The target is a TetR family transcriptional regulator from Actinomycetes.

Target sequence: MNPAQTTPQQTRQASPHKRADARRNHERVFAAALEVFEEFGLQGTVPQVAERAAVGKATVYRSYPTKDDLVAAVVRHRLAELDRVTAPALAEAEPARAFDTYVILLFENLARDRLLSEALAEGRSTTYTGPLLDRLAALMDAARTAGRIRSDANPLDLRVVLCGMCLQLIYLAERDPARWRRYGELTLQALRP

Starting minibinder sequence: NDDIIEAILDYMDELDEQLDAARRKKNSGGNSAKQQDAIEEEIRELKKKLAYARFLFELYESA

Here is the predicted structure of the unmutated complex.
Amino acid sequence: MNPAQTTPQQTRQASPHKRADARRNHERVFAAALEVFEEFGLQGTVPQVAERAAVGKATVYRSYPTKDDLVAAVVRHRLAELDRVTAPALAEAEPARAFDTYVILLFENLARDRLLSEALAEGRSTTYTGPLLDRLAALMDAARTAGRIRSDANPLDLRVVLCGMCLQLIYLAERDPARWRRYGELTLQALRP
Amino acid sequence: NDDIIEAILDYMDELDEQLDAARRKKNSGGNSAKQQDAIEEEIRELKKKLAYARFLFELYESA
Repeated sequence: MNPAQTTPQQTRQASPHKRADARRNHERVFAAALEVFEEFGLQGTVPQVAERAAVGKATVYRSYPTKDDLVAAVVRHRLAELDRVTAPALAEAEPARAFDTYVILLFENLARDRLLSEALAEGRSTTYTGPLLDRLAALMDAARTAGRIRSDANPLDLRVVLCGMCLQLIYLAERDPARWRRYGELTLQALRP
Repeated sequence: NDDIIEAILDYMDELDEQLDAARRKKNSGGNSAKQQDAIEEEIRELKKKLAYARFLFELYESA
């Protein structure tokens, strides 16, 4: 339980109308955050979210105690969207080739996801993107067991390549999905036995 | 007390920006080990300040 959410003696039972209003405000804040972080990446701010949602800053901070909490919620949403986008291709792929398929789609989709790519580049990967890294590690292990990648490669190798690539491509202002896909392809070639 | 609450929220905004800036310094490369340790300590202190500011926000909002 989040300590900021454990203020029990000060929370009175809200009426049904106030609970519905709070839910609507929470949804407006989240929708605004999606837009702000798409436009500004990690440099998006709580005041910008409040302005976009047409609410006061207090409303944003009641829903998300800190900016980190807001970023975490948006990253979680982006990861869920990535899962939805990649699932059809993964379902059609041979299980032994699932890693290759995922790496290509991941790298290509990162070109279009400013917040997720910046989170990876800035070393927030374990805080916000742990589920992504866990999935990559599981797919990589399956591919290694099947003999499709070199036996001495490990998840840290891929994390370093992924995060370093994000950092450099962002620095170069490169957002063409075909270019990001190319580096996924080169990474897969480097991992071959 | 709206004036006090607004001041707390402004402080939280400033702390969020300082935290972002410190994280960018941490990840920029070119830091010595001593510099890296100092940045990590700055981040820890900013997180403590943010937690306290959040506590004050909740306290004054409920008063």

All structures and statements about binding below come from computation, not from experiment.

The binder with R54Y should bind the target far less avidly than the template, the best design so far (here the starting sequence). The original R54, on binder helix 2, hydrogen-bonds to the backbone of target Y61 and rests against target P65. Tyrosine cannot be assigned contacts because the variant has no reliable modelled pose, so the cause is uncertain. The template is kept.

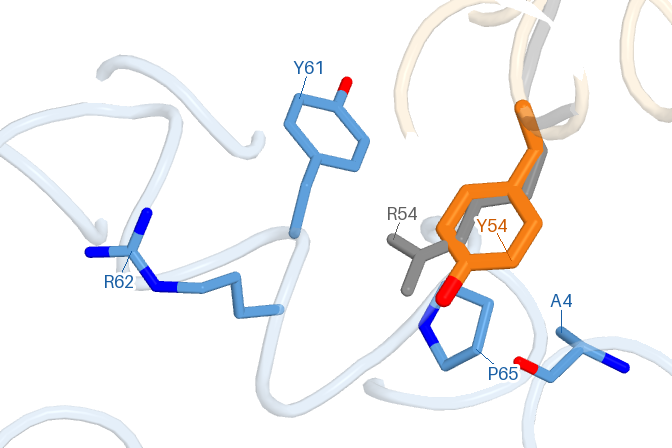
R54Y overlaid on the template pose near target Y61, R62 and P65, with the old side chain gray, the new one orange and target residues blue. Only one of the repeated predictions is pictured each time, with dashes for its possible hydrogen bonds; the description keeps to bonds found in a majority of the models.

R23K/N27D/E58F gives a large advantage in predicted binding to the template, which stays. On helix 1, K23 preserves the salt bridge to target D68 but lies against the positively charged target R124. D27 still touches target E122 but loses the asparagine's hydrogen bond to its backbone. Binder position 58 has no stable contact with either side chain. Binder D20 also comes close to the like-charged D68. Repulsion and the lost bond may both contribute, but no single mutation can be blamed.

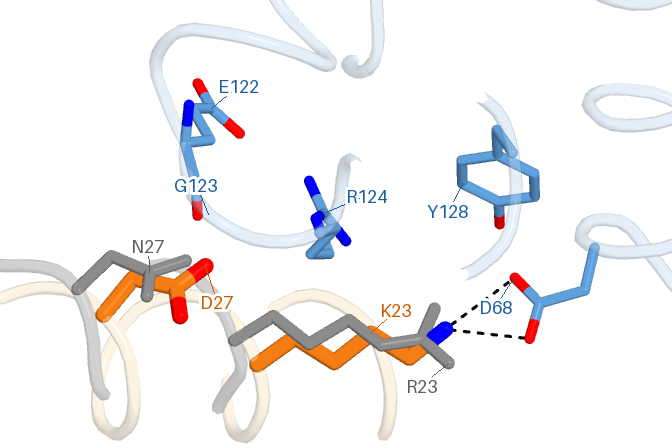
R23K and N27D beside target D68, E122, R124 and Y128.

With E17D/L19V/R54Y, the binder ends up much weaker in predicted binding and is discarded. In the template, binder E17 and L19 only graze target T45 and D68, respectively. The variant again lacks a dependable pose. R54Y alone has the same effect on this template, so little can be learned about the two helix 1 mutations.

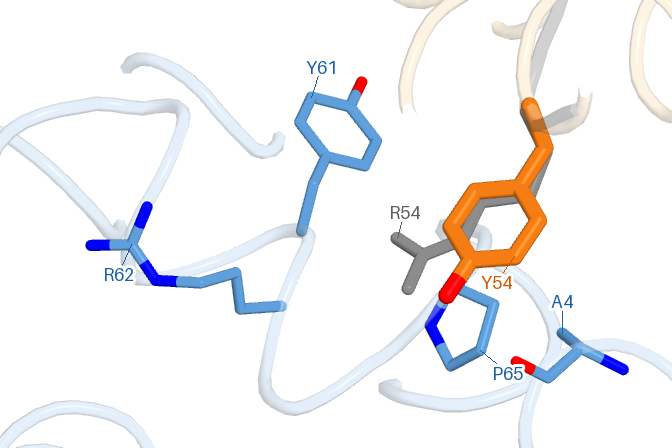
R54Y from the triple variant, overlaid on the template pose near target Y61, R62 and P65.

L9I probably leaves the binder holding the target less tightly, and leucine is retained. Both side chains sit against target K57, A58 and Y61 from helix 1. However, the salt bridge from binder E6 to K57 disappears, as does the packing of binder E61 on target R62. Isoleucine branches closer to the backbone, which may shift how the helices settle on the target.

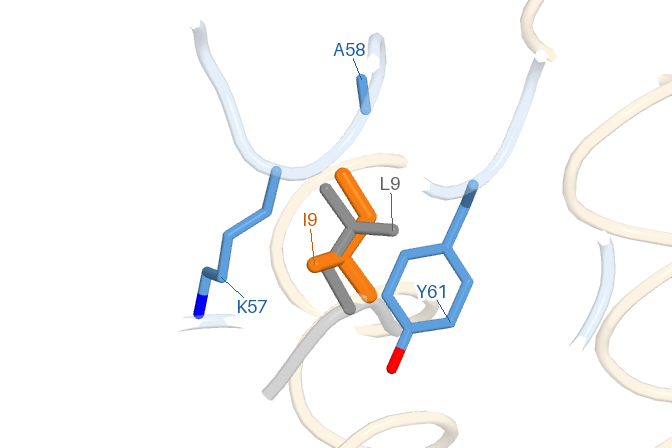
L9I against target K57, A58 and Y61.

The binder with E17R should bind about as avidly as the template. Binder E17 only brushes target T45, and arginine finds no lasting partner. This peripheral position appears to tolerate charge reversal, but the mutation is not adopted.

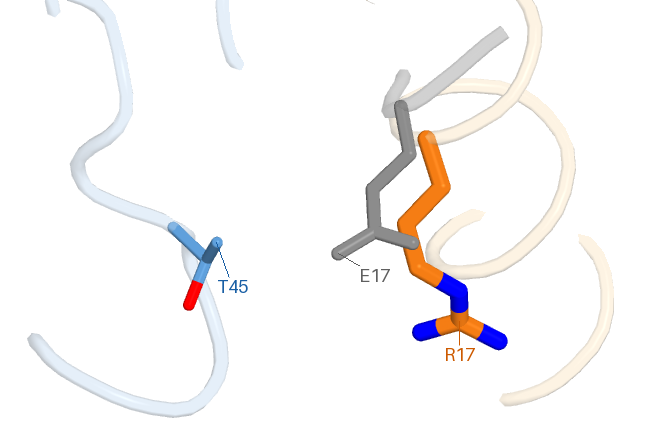
E17R near target T45.

For D20W against the template, predicted binding is roughly a tie. The helix 1 aspartate forms a salt bridge with target K67. Tryptophan instead lies across target L42, K67, D68, V71 and Y128 and hydrogen-bonds to D68. Binder D13 and D16 gain hydrogen bonds involving backbone atoms, and binder E17 pairs with K67. The broader contact may only offset the lost D20 bridge, and aspartate stays.

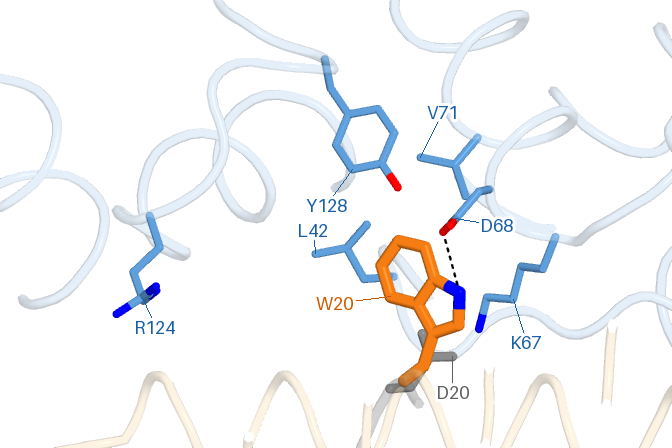
D20W among target L42, K67, D68, V71 and Y128.

As for D16N, the binder ends up binding better in the model, and this variant becomes the template. Both aspartate and asparagine, in the middle of helix 1, hydrogen-bond to target Y61 and rest on target K67, so the contacts do not explain the gain. One possibility is that a neutral amide is easier to bury than a carboxylate that forms no salt bridge.

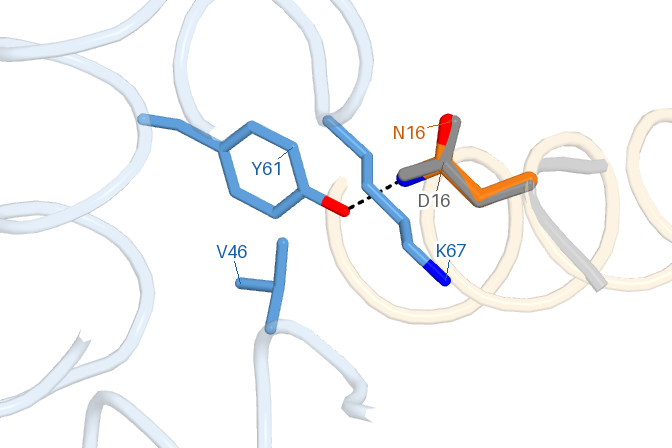
D16N beside target V46, Y61 and K67.

D10R probably loosens the binder's hold on the target and is dropped. Binder D10 forms a salt bridge with target K57, whereas arginine hardly reaches that lysine, and the bridge from binder E6 to K57 is also lost. A positive charge likely disturbs the acidic patch that helix 1 presents to K57.

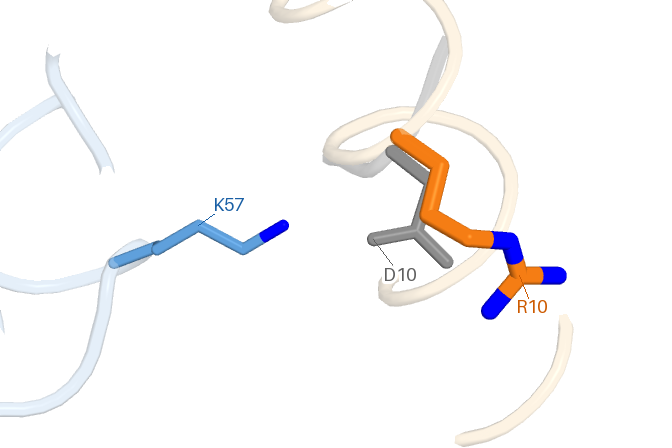
D10R near target K57.

The binder with E61D should bind with much the same avidity as the template, which is unchanged. Binder E61, near the end of helix 2, both lies against target R62 and forms a salt bridge with it. The shorter aspartate gives up the packing but keeps the bridge, suggesting that charge matters more here than length.

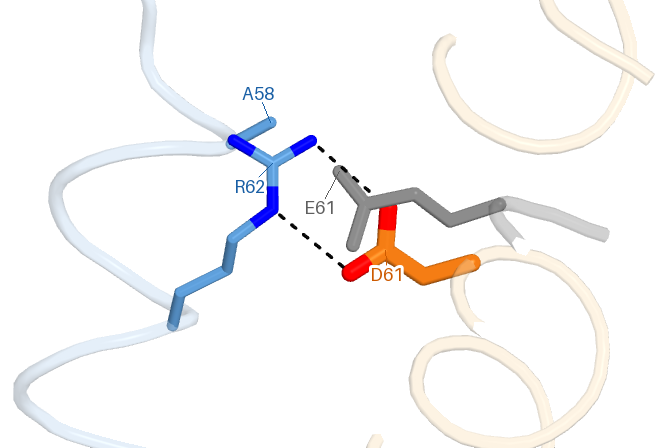
E61D beside target A58 and R62.

Comparing F57L with the template, the predicted advantage goes to the template by a wide margin. The ring of F57 on binder helix 2 fits against target A58, Y61 and R62, while leucine makes no persistent contact. Binder L9 also loses its packing on Y61, and binder E61 its packing on R62, although binder N16 gains a hydrogen bond to the target K67 backbone. The large, flat ring seems to support this whole patch, and it is retained.

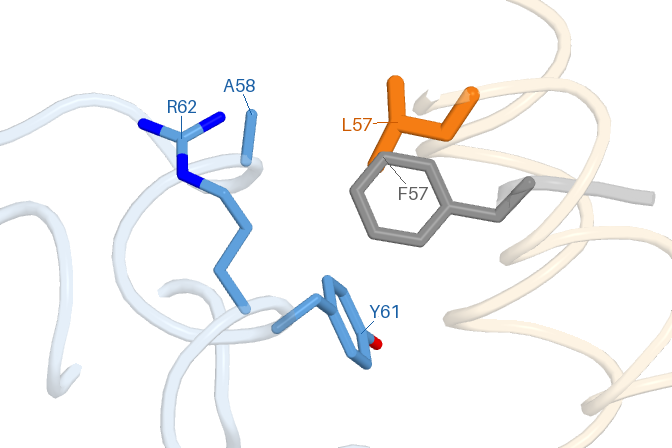
F57L facing target A58, Y61 and R62.

With R23I, the binder ends up binding far worse in the prediction, so arginine stays. In the current template, binder R23 forms a salt bridge with target D68 and lies against target R124 despite their like charges. Isoleucine keeps only the R124 packing, and binder R24 loses a hydrogen bond to target Q43. New contacts from binder N16 and D20 to target K67 do not compensate. The D68 bridge probably outweighs the nearby repulsion, although the earlier K23 variant shows that keeping it is no guarantee.

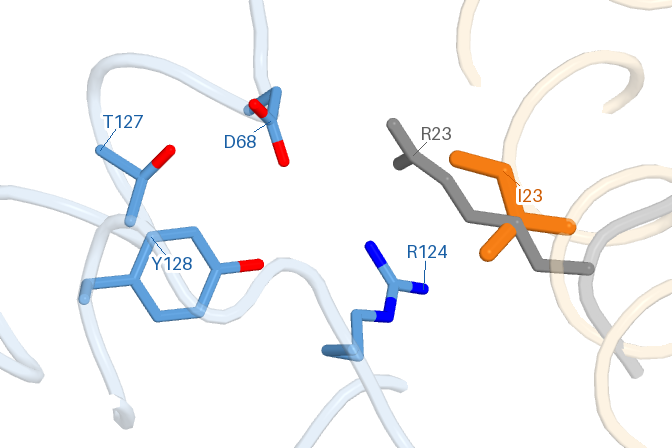
R23I near target D68, R124 and Y128.

E61K probably leaves the binder attached much less tightly and is rejected. Lysine still touches target R62, but the salt bridge gives way to neighboring positive charges. Together with E61D, this points to a need for negative charge at binder position 61.

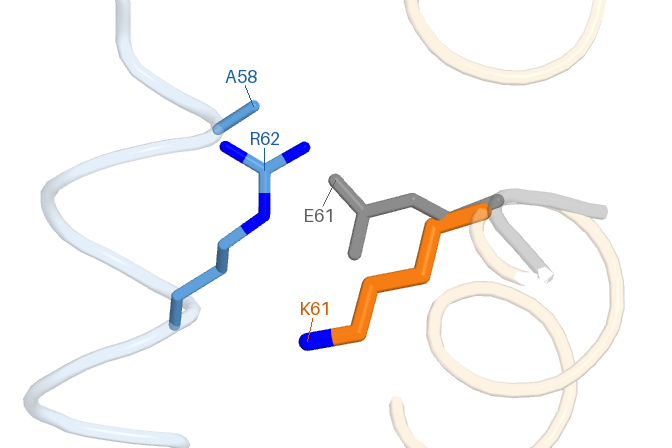
E61K beside target A58 and R62.

The binder with R54E should bind far less avidly than the template, which is kept. Binder R54 now only rests on target P65, and the glutamate variant yields no trustworthy pose. A short, acidic side chain may cover the proline poorly, but there are no contacts to confirm this.

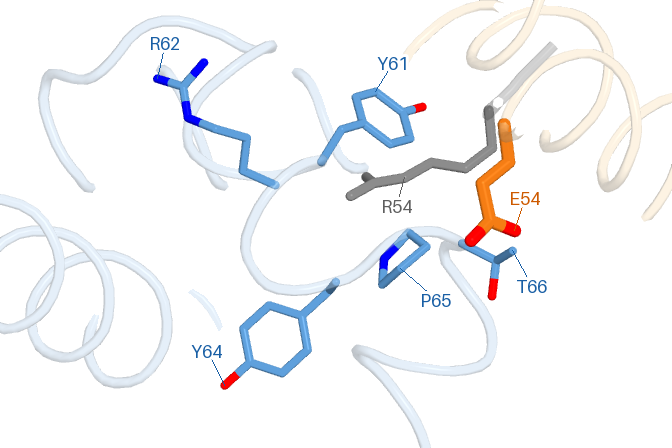
R54E near target Y61, R62, P65 and T66.

When R54Y is set against the N16 template, the advantage in predicted binding goes to the variant, which becomes the new template. Tyrosine takes over the packing on target P65, and aromatic rings often stack well on proline. Binder D13 gains a backbone hydrogen bond with target Y61, and binder N16 bonds to the target K67 backbone, while the bond from binder R24 to target Q43 is lost. This variant differs from the first R54Y variant only by D16N, so the effect of tyrosine depends on that background, for reasons the contacts leave open.

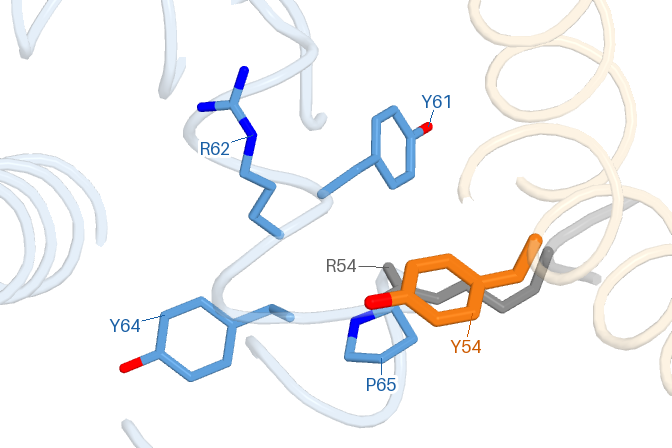
R54Y beside target Y61, R62, Y64 and P65.

As for Y54M, the binder ends up with much poorer predicted binding, and tyrosine remains. Methionine also touches target P65, so the contacts alone do not account for the drop. A flexible chain may cover the proline less well than a flat ring does.

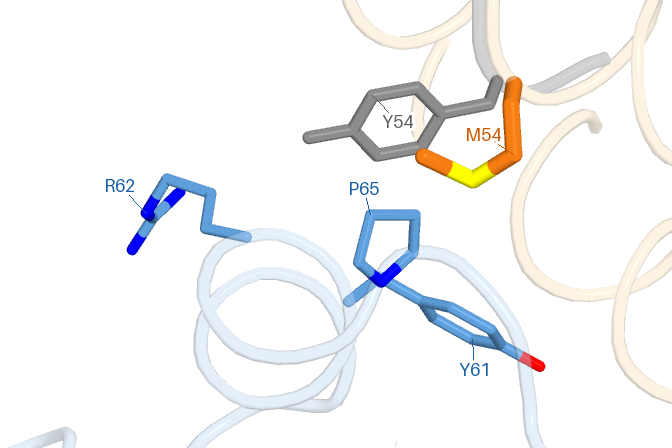
Y54M against target P65, with Y61 and R62 nearby.

N27A/L50Q/Y52E probably leaves the binder gripping the target more tightly, and all three mutations are carried forward. Binder A27 still touches target E122 but gives up the hydrogen bond to its backbone. On helix 2, Q50 rests on target T66 as leucine did, and position 52 has no stable target contact before or after. No new contact explains the gain. Alanine's helix preference or a more polar surface may help, but the contributions cannot be separated.

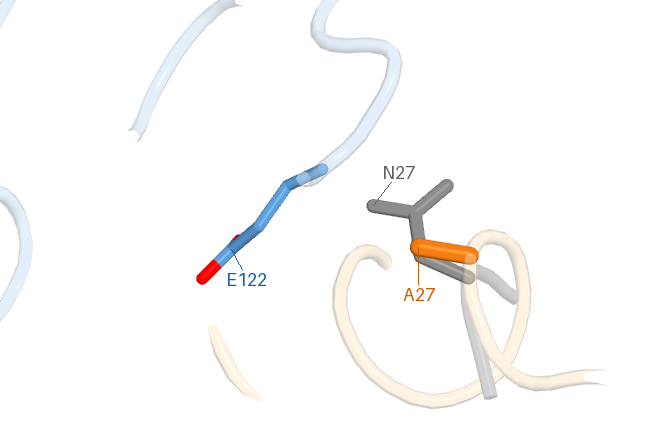
N27A beside target E122.

This last variant is the best overall. It carries D16N/N27A/L50Q/Y52E/R54Y, has a confidently modelled interface and is predicted to bind far better than the starting design.

Final sequence: NDDIIEAILDYMDELNEQLDAARRKKASGGNSAKQQDAIEEEIRELKKKQAEAYFLFELYESA

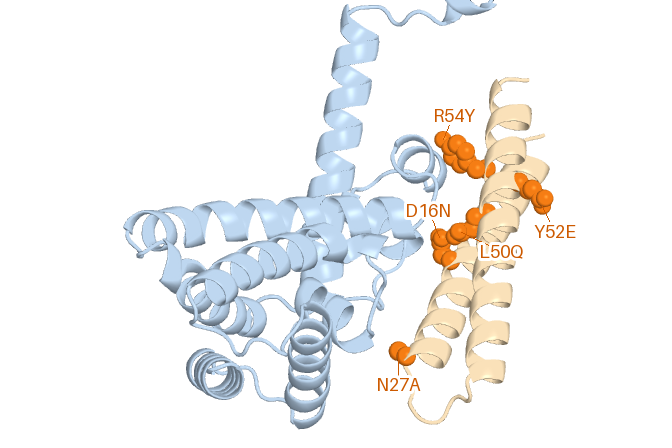
The final complex, with the target pale blue, the binder pale orange and the side chains that differ from the start as orange spheres.

The predictions favor a nonpolar patch formed by binder L9, M12 and F57 around target A58 and Y61, with leucine preferred to isoleucine at 9 and the aromatic ring preferred to leucine at 57. Complementary charges surround it: binder D10 and D13 for target K57, an acid at binder 61 for target R62, and binder R23 for target D68. Binder D20 bridges target K67 and R124 in the final model, although tryptophan is tolerated there in the starting background. Binder position 16 is better as a neutral amide bonding to target Y61 and the K67 backbone, and with N16 in place, tyrosine at 54 best suits target P65. A27, Q50 and E52 are favored as a set, while position 17 appears permissive. The models argue against positive charge at binder positions 10 and 61, isoleucine at 23, glutamate or methionine at 54, and Y54 combined with D16.